# Substitutions in an antibody against a fungal reductase

The target is 3-oxoacyl-[acyl-carrier-protein] reductase from Moniliophthora roreri, possibly just one domain of it: MSESGIALVTGAGQGIGRAIAIQLARDGFDVALNDIPLNSDKLNAVCEEVKSIGRKSAMFLGDVSAEEDVKAMVEGVVKEWGELNVMVANAGIAKYAPITESTPPTLPLFYLPRR

The starting binder is an antibody Fv, numbered sequentially along each chain: VH: EVQLVESGGGLVQPGGSLRLSCATSGYKFTKKTIHWVRQAPGKGLEWVASISVGKGTINYNQRFKGRFTISLDKSKRTAYLQMNSLRAEDTAVYYCASHPWFTVTYWGQGTLVTVSS VL: DIQMTQSPSSLSASVGDRVTITCRASQSIKDKEGNAVHWYQQKPGKAPKVLISYTHALGSGVPSRFSGSGSGTDFTLTISSLQPEDFATYYCQHEYNGRSTFGQGTKVEIK

The predicted pose of the binder on its target:
């Protein structure tokens, strides 16, 4: 069993975000999942699907419309899981600021524009 | 590090007044709500009031019939609970709490209010 | 406001047991409200600690033996394998538009 690292996907409860989260799990990532509280049931279903693939998953419910919210979410993932290797900003409003010093300096960021 | 610290509790006679403070540190509250929750000795949790940091929207538990007033001083990052016309039944530990992000909640350690002759 | 009726009011269990605590809402809690039903643990002399937010989401630092589920009027907290540190009082909470109601609590004691 290979481990690819730890990924965080925003807007992960449905649509493209869900699909990305599931594919990251199939690729061997443990996947942290973010969505707004309105989508808590949908996000829980994705969380259970990632676990059924055999990977670790957890929910980080919150609105990520502000830079401080993104920083807090990333810090929370790092605190709980020890690192963060990939971040997919699927929410369309999480315009990304620099990763905090508590994350690896080479953390890849994938920003998905929304139309 | 996020902290919520209550102060202002103490012994007060029935009919008296007391103002509780909830000082916050280590965290910017944007579009978040601060709550006051109380717990009488040996009893469960009871919600008292809330104030939205952003818009200043205030909600009260109607049980207190206008005797309690919540307010916020953003510059001091402090919420207040003004309690008037206190009764013996108001004896409780008063907590402030916040639900600032990602379903994480922060609670102070509480301040005891005793209403007794 | 929606009242939360919690059951049981107390229970005794052994280490390793599966424990389920329920809350029933007086009205259906709809998905558009985000199912803002939260669960707290409180030990004597301590402030409450969040276990579960929005029905499902595990709080920071909370062991995975805790889980939450529910919809509509019925919500549950489950402890899959009770540990000595889990003996405490548990509360559910519903939050809506800045307003809040708590269940009356469930005391979990060691058998």
């Amino acid at each position: 069993m290979s481990e690819s690292g730890i990924a965080l996907v925003t807007g992960a409860g449905q649509g493209i975000g869900r699909a990305i989260a599931i594919q990251l799990a199939r690729d061997g990532f443990d996947v942290a999942l973010n969505d707004i509280p309105l989508n808590s049931d949908k996000l829980n279903a994705v969380c259970e699907e990632v676990k059924s693939i055999g990977r670790k998953s957890a929910m980080f419910l919150g609105d990520v419309s502000a830079e401080e919210d993104v920083k807090a979410m990333v810090e929370g993932v790092v605190k709980e899981w020890g690192e963060l290797n990939v971040m997919v900003a699927n929410a369309g409003i999480a315009k990304y600021a620099p990763i905090t010093e508590s994350t690896p300096p080479t953390l890849p960021l994938f920003y998905l524009p929304r139309r | 590090e996020v902290q919520l610290v209550e102060s202002g509790g103490g012994l007060v006679q029935p009919g008296g007044s007391l103002r509780l403070s909830c000082a916050t540190s280590g965290y910017k509250f944007t579009k978040k709500t601060i709550h006051w929750v109380r717990q009488a000795p040996g009893k469960g949790l009871e919600w008292v009031a809330s104030i939205s940091v952003g818009k200043g929207t205030i909600n009260y538990n109607q049980r207190f019939k206008g005797r309690f007033t919540i307010s916020l001083d953003k510059s001091k990052r402090t919420a207040y609970l003004q309690m008037n016309s206190l009764r013996a039944e108001d004896t409780a530990v008063y907590y402030c709490a916040s639900h600032p992000w990602f379903t994480v909640t922060y609670w102070g350690q509480g301040t005891l209010v005793t209403v007794s002759s | 406001d929606i009242q939360m009726t919690q059951s049981p009011s107390s229970l005794s269990a052994s280490v390793g047991d599966r424990v389920t605590i329920t809350c029933r809402a007086s009205q259906s809690i709809k998905d558009k409200e985000g199912n803002a039903v939260h669960w707290y643990q409180q030990k004597p002399g301590k402030a409450p600690k969040v276990l579960i937010s929005y029905t499902h989401a595990l709080g920071s630092g909370v062991p995975s033996r805790f889980s939450g589920s529910g919809s509509g009027t019925d919500f549950t907290l489950t402890i899959s394998s009770l540990q000595p540190e889990d003996f405490a009082t548990y509360y559910c909470q519903h939050e809506y538009n800045g307003r809040s109601t708590f269940g009356q609590g469930t005391k979990v004691e060691i058998k």

The target site combines loops (P37, L38 and F60 through A66), strand residues (N34, A58, M59) and helical residues (S40, D41, N44, E68, D69, A72, M73, E80). All structures and outcomes here are computed, not measured.

Binder residues are marked heavy or light, and all others belong to the target. Each variant is built on and compared with the reference, the best design so far.

## Heavy T30S

If heavy T30S is introduced, does predicted binding go down?

Result: No, it holds about steady. Heavy T30 hydrogen-bonds to E68, whereas serine only grazes it, so that bond seems to contribute little. The starting design remains the reference.

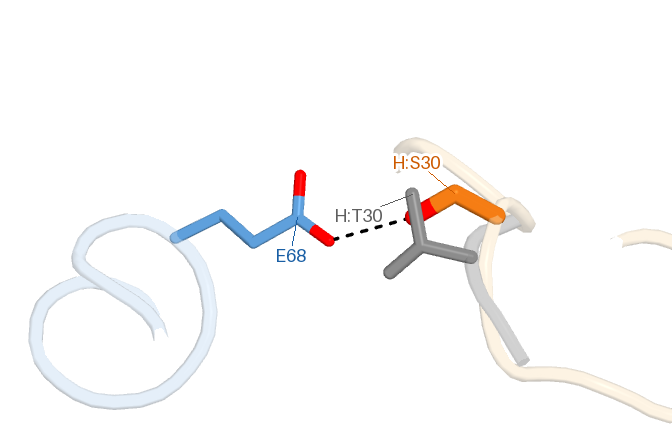
Heavy T30S near E68, with the old side chain gray, the new one orange and target residues blue. Here and below, any dashes link polar atoms that lie close in one sampled model; the discussion ignores those that don't recur across predictions.

## Light D31K + S53H + A57H

Is there reason to worry that light D31K + S53H + A57H might wreck binding?

Result: Yes, binding is predicted to be far worse. In the reference, light A57 rests against M59, light D31 brushes L38 and light S53 has no stable contact. The variant cannot be placed reliably on the target. Histidine may crowd the space beside M59, though any of the three could be responsible.

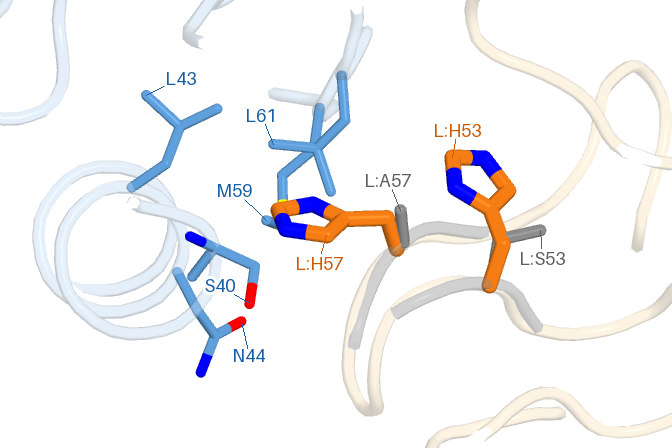
Light A57H and S53H near S40, L43, N44, M59 and L61, with the variant overlaid on the earlier design's pose.

## Heavy T30K + light D31F

True or false: relative to the reference, heavy T30K + light D31F is expected to favor binding.

Result: False; it is expected to disfavor binding. Lysine gives up the hydrogen bond to E68 without gaining a salt bridge, and phenylalanine, like the aspartate before it, only skims L38. Heavy F102 also loses contact with D69. Since heavy T30S loses the same bond harmlessly, that loss alone is an unlikely explanation.

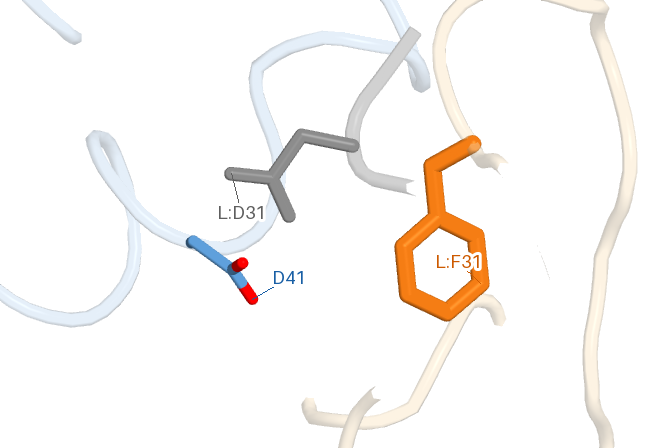
Light D31F beside D41.

## Light H56W

After light H56W, does the modelled binder attach better than before?

Result: Yes, it attaches better. In CDR-L2, histidine lies against S40, D41, N44 and M59 and hydrogen-bonds to D41 and N44. Tryptophan covers the same residues without those bonds. Heavy T103 gains contact with F60, while light Y54 loses a backbone hydrogen bond to S40. A broad ring apparently serves this surface better than the polar bonds do. This variant becomes the reference.

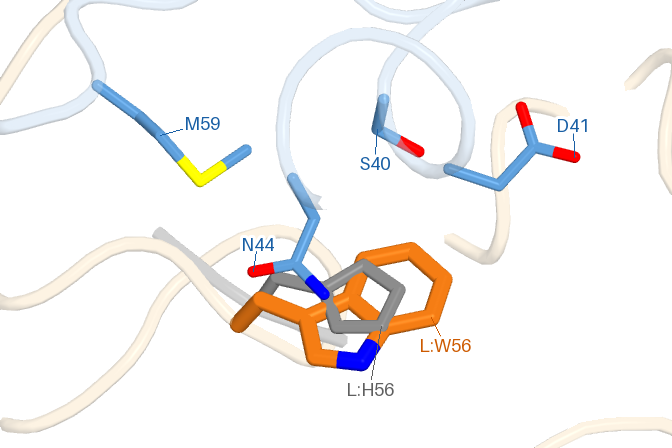
Light H56W with S40, D41, N44 and M59.

## Light D31E + A57M

How do light D31E + A57M affect the computed favorability of binding?

Result: It falls sharply. Light D31 is peripheral and light A57 sits against M59, but the variant has no dependable placement. Both variants that enlarge light A57 behave this way, suggesting limited room there, although both also change light D31.

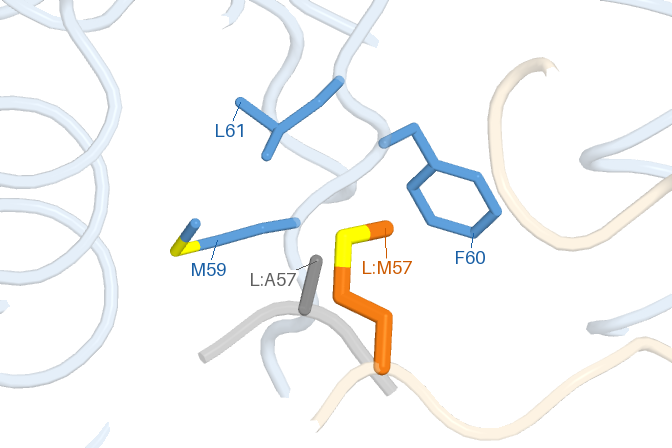
Light A57M beside M59, F60 and L61.

## Heavy K32R + light Y54H

Do heavy K32R + light Y54H make this a weaker predicted binder?

Result: Yes, weaker. Arginine drops the salt bridge from heavy K32 to D69, though heavy K31 takes it over. Light Y54 spans P37 and L61, while the smaller histidine reaches only L61. Light W56 also leaves M59, and light G34 loses its backbone hydrogen bond to S40. Thinner nonpolar coverage is a plausible cause.

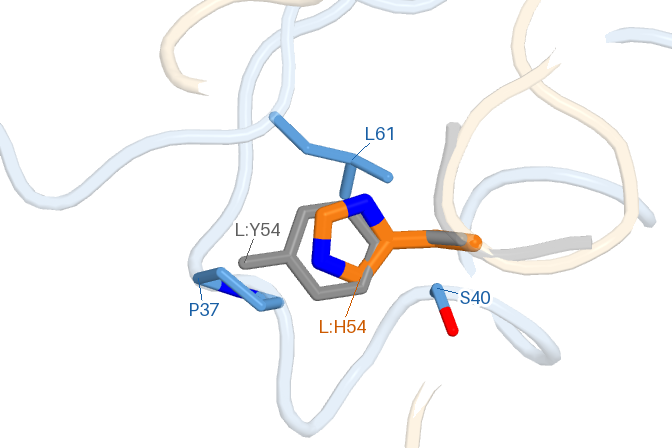
Light Y54H with P37, S40 and L61.

## Heavy F102I + light N35D + S60N

With heavy F102I + light N35D + S60N, does predicted binding go down?

Result: Yes, it drops steeply. Heavy F102, in CDR-H3, nestles among F60, L61, G62, V64, D69, A72 and M73 and shares a backbone hydrogen bond with L61. Isoleucine merely brushes L61 and G62, though heavy W101 gains M73. Light N35D loses faint contacts with S40 and D41, and light S60N loses a hydrogen bond to E80. Vacating the largely hydrophobic pocket probably costs most, but it is not tested alone.

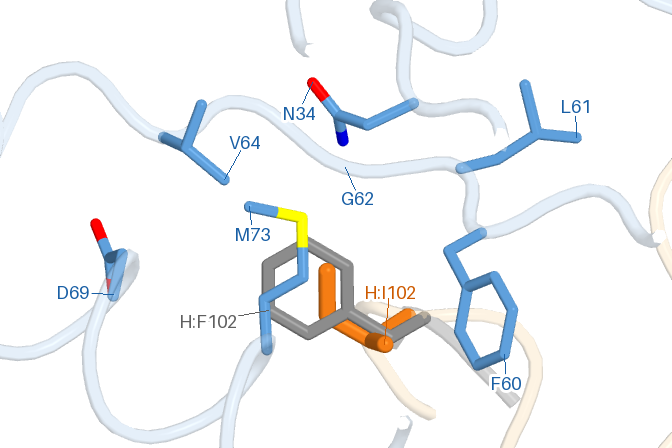
Heavy F102I with N34, F60, L61, G62, V64, D69 and M73.

## Light E33L + W56F + S60T

Should a designer worry about light E33L + W56F + S60T?

Result: Yes, binding is predicted to worsen. Phenylalanine touches the same residues as light W56, but with a smaller ring. Threonine trades the hydrogen bond to E80 for contact with K79, and leucine stays marginal near P37 and L38. Heavy F102 also loses F60. These effects cannot be separated.

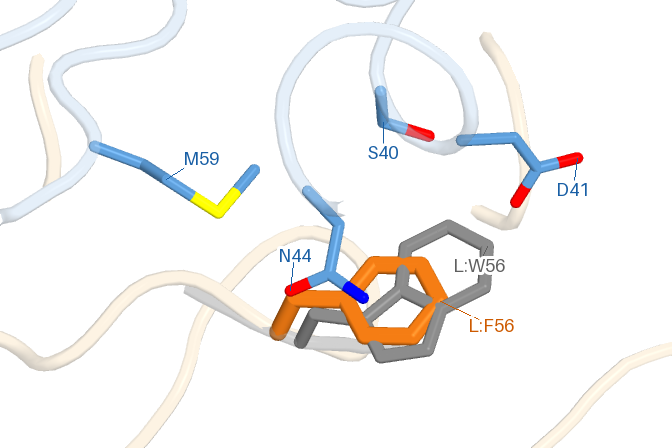
Light W56F with S40, D41, N44 and M59.

## Heavy F102Y + light K32V

True or false: heavy F102Y + light K32V would favor binding in the model.

Result: False; the pair strongly disfavors it. Tyrosine lies against P37, L61 and G62, giving up the rest of the pocket and the backbone bond to L61. Heavy T103 shifts from F60 to L61. Light position 32 only grazes L38 either way, so the likelier cause is a hydroxyl that the pocket cannot accommodate.

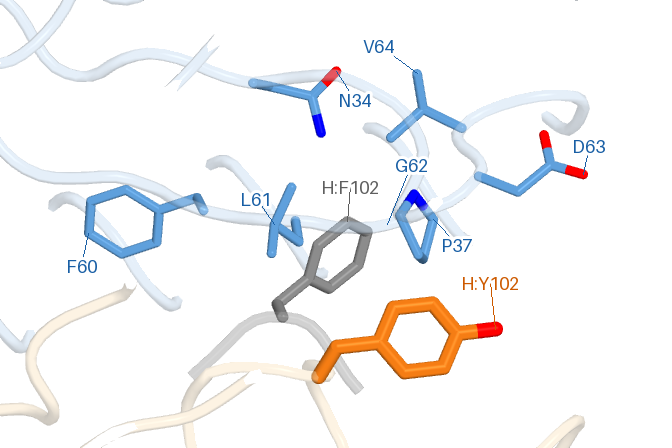
Heavy F102Y with N34, P37, F60, L61, G62, D63 and V64.

## Heavy Y27H + F102I + light Y54F

After heavy Y27H + F102I + light Y54F, is the binder expected to attach better?

Result: No, much less well. Histidine exchanges a faint touch on D69 for contact with A72, and light F54 keeps both P37 and L61. Of the pocket contacts, heavy I102 retains only L61. This again suggests that the pocket needs a flat ring and that hydrophobicity is not enough.

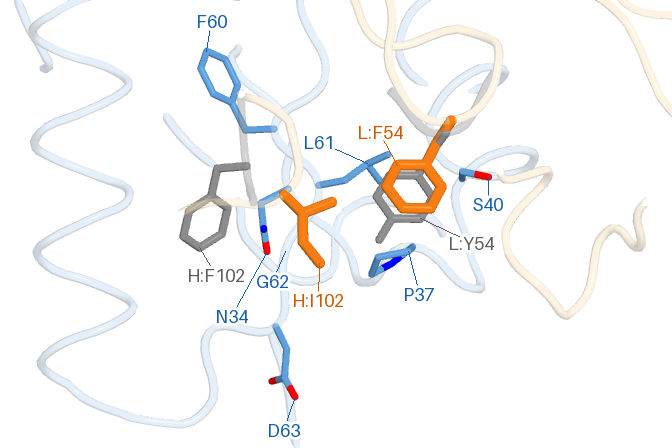
Heavy F102I and light Y54F with N34, P37, S40, F60, L61, G62 and D63.

## Heavy T103N + light K32A

What do heavy T103N + light K32A do to the predicted favorability of binding?

Result: It is essentially unaffected. Asparagine keeps threonine's contact with F60 and adds a hydrogen bond to the M59 backbone, while light position 32 still just skims L38. The added bond brings no evident gain, and the reference stands.

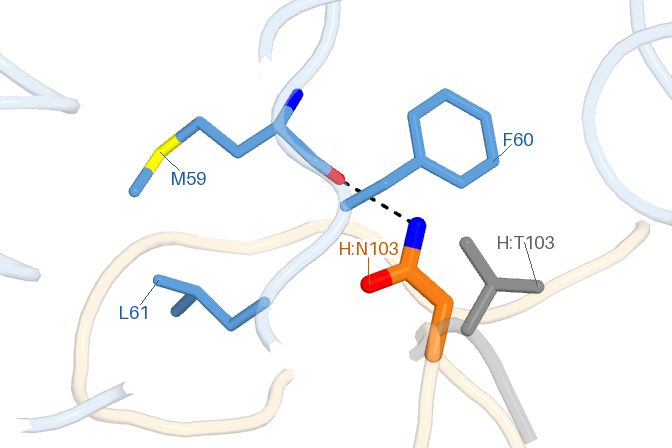
Heavy T103N beside M59, F60 and L61.

## Heavy T103N + light Y54D

Do heavy T103N + light Y54D weaken computed binding?

Result: Yes, greatly. The reference has heavy T103 on F60 and light Y54 across P37 and L61, but the variant finds no trustworthy position. Heavy T103N is tolerated in the previous variant, so suspicion falls on aspartate, a short, charged replacement for a ring on a nonpolar patch.

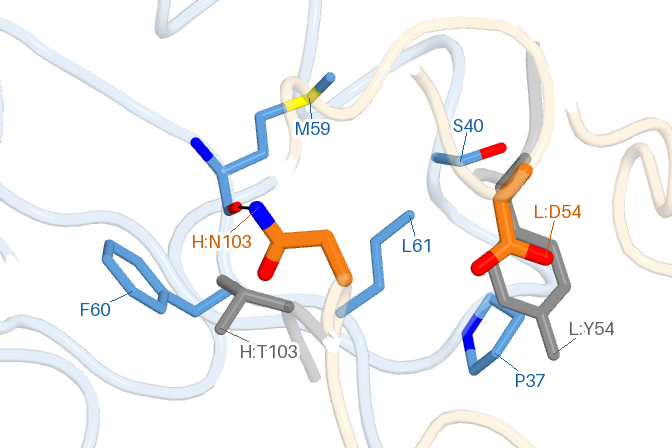
Light Y54D and heavy T103N with P37, S40, M59, F60 and L61.

## Heavy T30S + T103R

If heavy T30S + T103R are introduced, does predicted binding go down?

Result: No, it goes up. Heavy T103 contacts only F60, whereas arginine stretches along A58, M59 and F60 and forms a salt bridge with E80. Heavy position 30 has no stable contact before or after, and its serine was neutral earlier, so arginine probably supplies the gain. This variant becomes the reference.

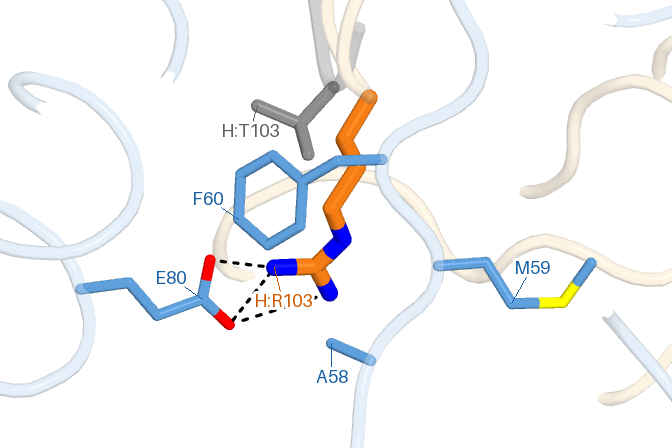
Heavy T103R with A58, M59, F60 and E80.

## Light D31Y + W56T

Is there cause for concern about light D31Y + W56T?

Result: Yes, predicted binding is far worse. Tyrosine replaces a negative charge close to D41 with packing and a hydrogen bond. Threonine hydrogen-bonds to N44 but abandons tryptophan's contacts with S40 and D41, and heavy F102 loses A72. The new bonds apparently cannot make up for the missing ring.

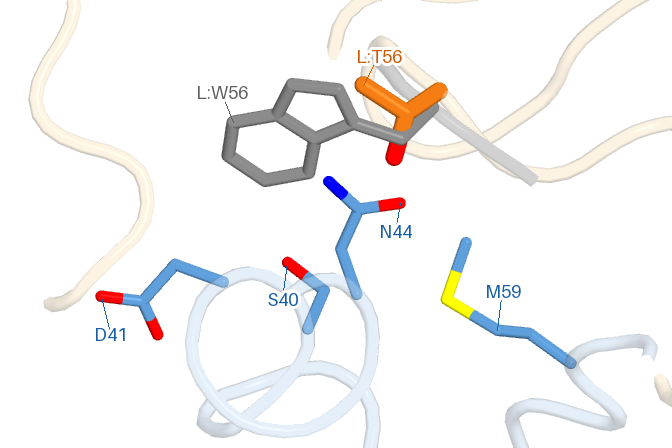
Light W56T with S40, D41, N44 and M59.

## Light K32S

True or false: light K32S is predicted to favor binding.

Result: False; predicted binding stays about the same. This CDR-L1 lysine has no lasting target contact, and serine only brushes L38, so little seems to be at stake. The reference is unchanged.

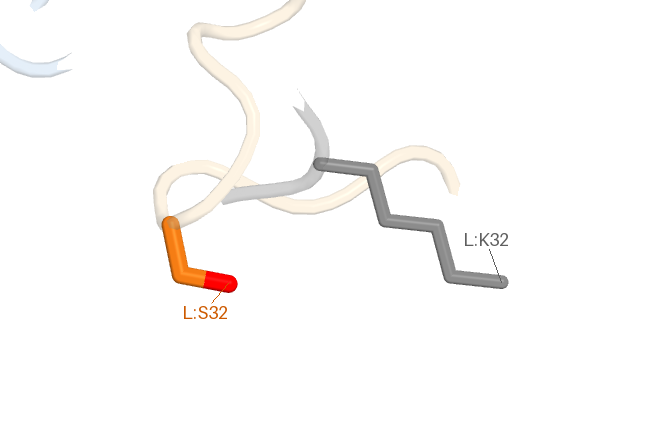
Light K32S, with the old binder overlaid on the new pose and no target residue near enough to draw.

## Heavy K28T + W101K + light N97D

After heavy K28T + W101K + light N97D, does the modelled binder attach better?

Result: Yes, it does. Heavy W101 lies against D69 and A72, whereas lysine contacts G62, hydrogen-bonds to the D63 backbone and forms a salt bridge with D69. Heavy K28T stays against E68, swapping a salt bridge for a hydrogen bond. Light position 97 makes no stable contact either way. Lysine plausibly suits this acidic patch, but no substitution is isolated. This variant becomes the reference.

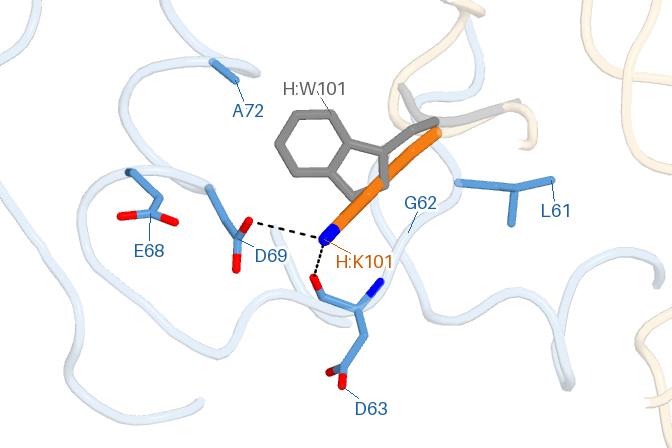
Heavy W101K with L61, G62, D63, E68, D69 and A72.

## The resulting design

The best design carries heavy K28T + T30S + W101K + T103R and light H56W + N97D. It is predicted to bind far better than the start, with a confidently modelled interface.

Its sequence is: VH: EVQLVESGGGLVQPGGSLRLSCATSGYTFSKKTIHWVRQAPGKGLEWVASISVGKGTINYNQRFKGRFTISLDKSKRTAYLQMNSLRAEDTAVYYCASHPKFRVTYWGQGTLVTVSS VL: DIQMTQSPSSLSASVGDRVTITCRASQSIKDKEGNAVHWYQQKPGKAPKVLISYTWALGSGVPSRFSGSGSGTDFTLTISSLQPEDFATYYCQHEYDGRSTFGQGTKVEIK

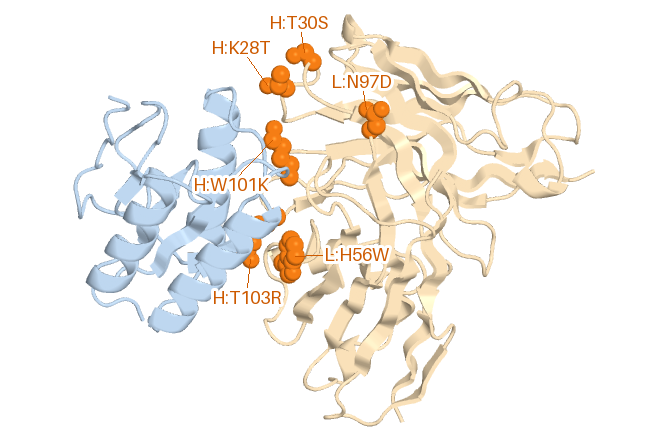
The whole final complex, with the target pale blue, the binder pale orange and side chains that differ from the start as orange spheres.

## What this target wants

The predictions favor phenylalanine at heavy 102, filling the pocket around F60, V64 and M73 and pairing with the L61 backbone. They favor long, positive side chains on either side: lysine at heavy 101 toward D69, and arginine at heavy 103 toward E80. Heavy T28 adds a hydrogen bond to E68.

On the light chain, they favor tryptophan at 56 over S40, D41 and N44, an aromatic ring at 54 across P37 and L61, and a small residue at 57 against M59. Heavy 30 and light 32 tolerate serine with little predicted effect.

They argue against isoleucine or tyrosine at heavy 102, smaller side chains at light 56, histidine or aspartate at light 54, and bulk at light 57, though these warnings rest largely on combined substitutions. Overall, the predictions favor preserving aromatic coverage and pairing with the acidic residues around it over simply adding hydrogen bonds.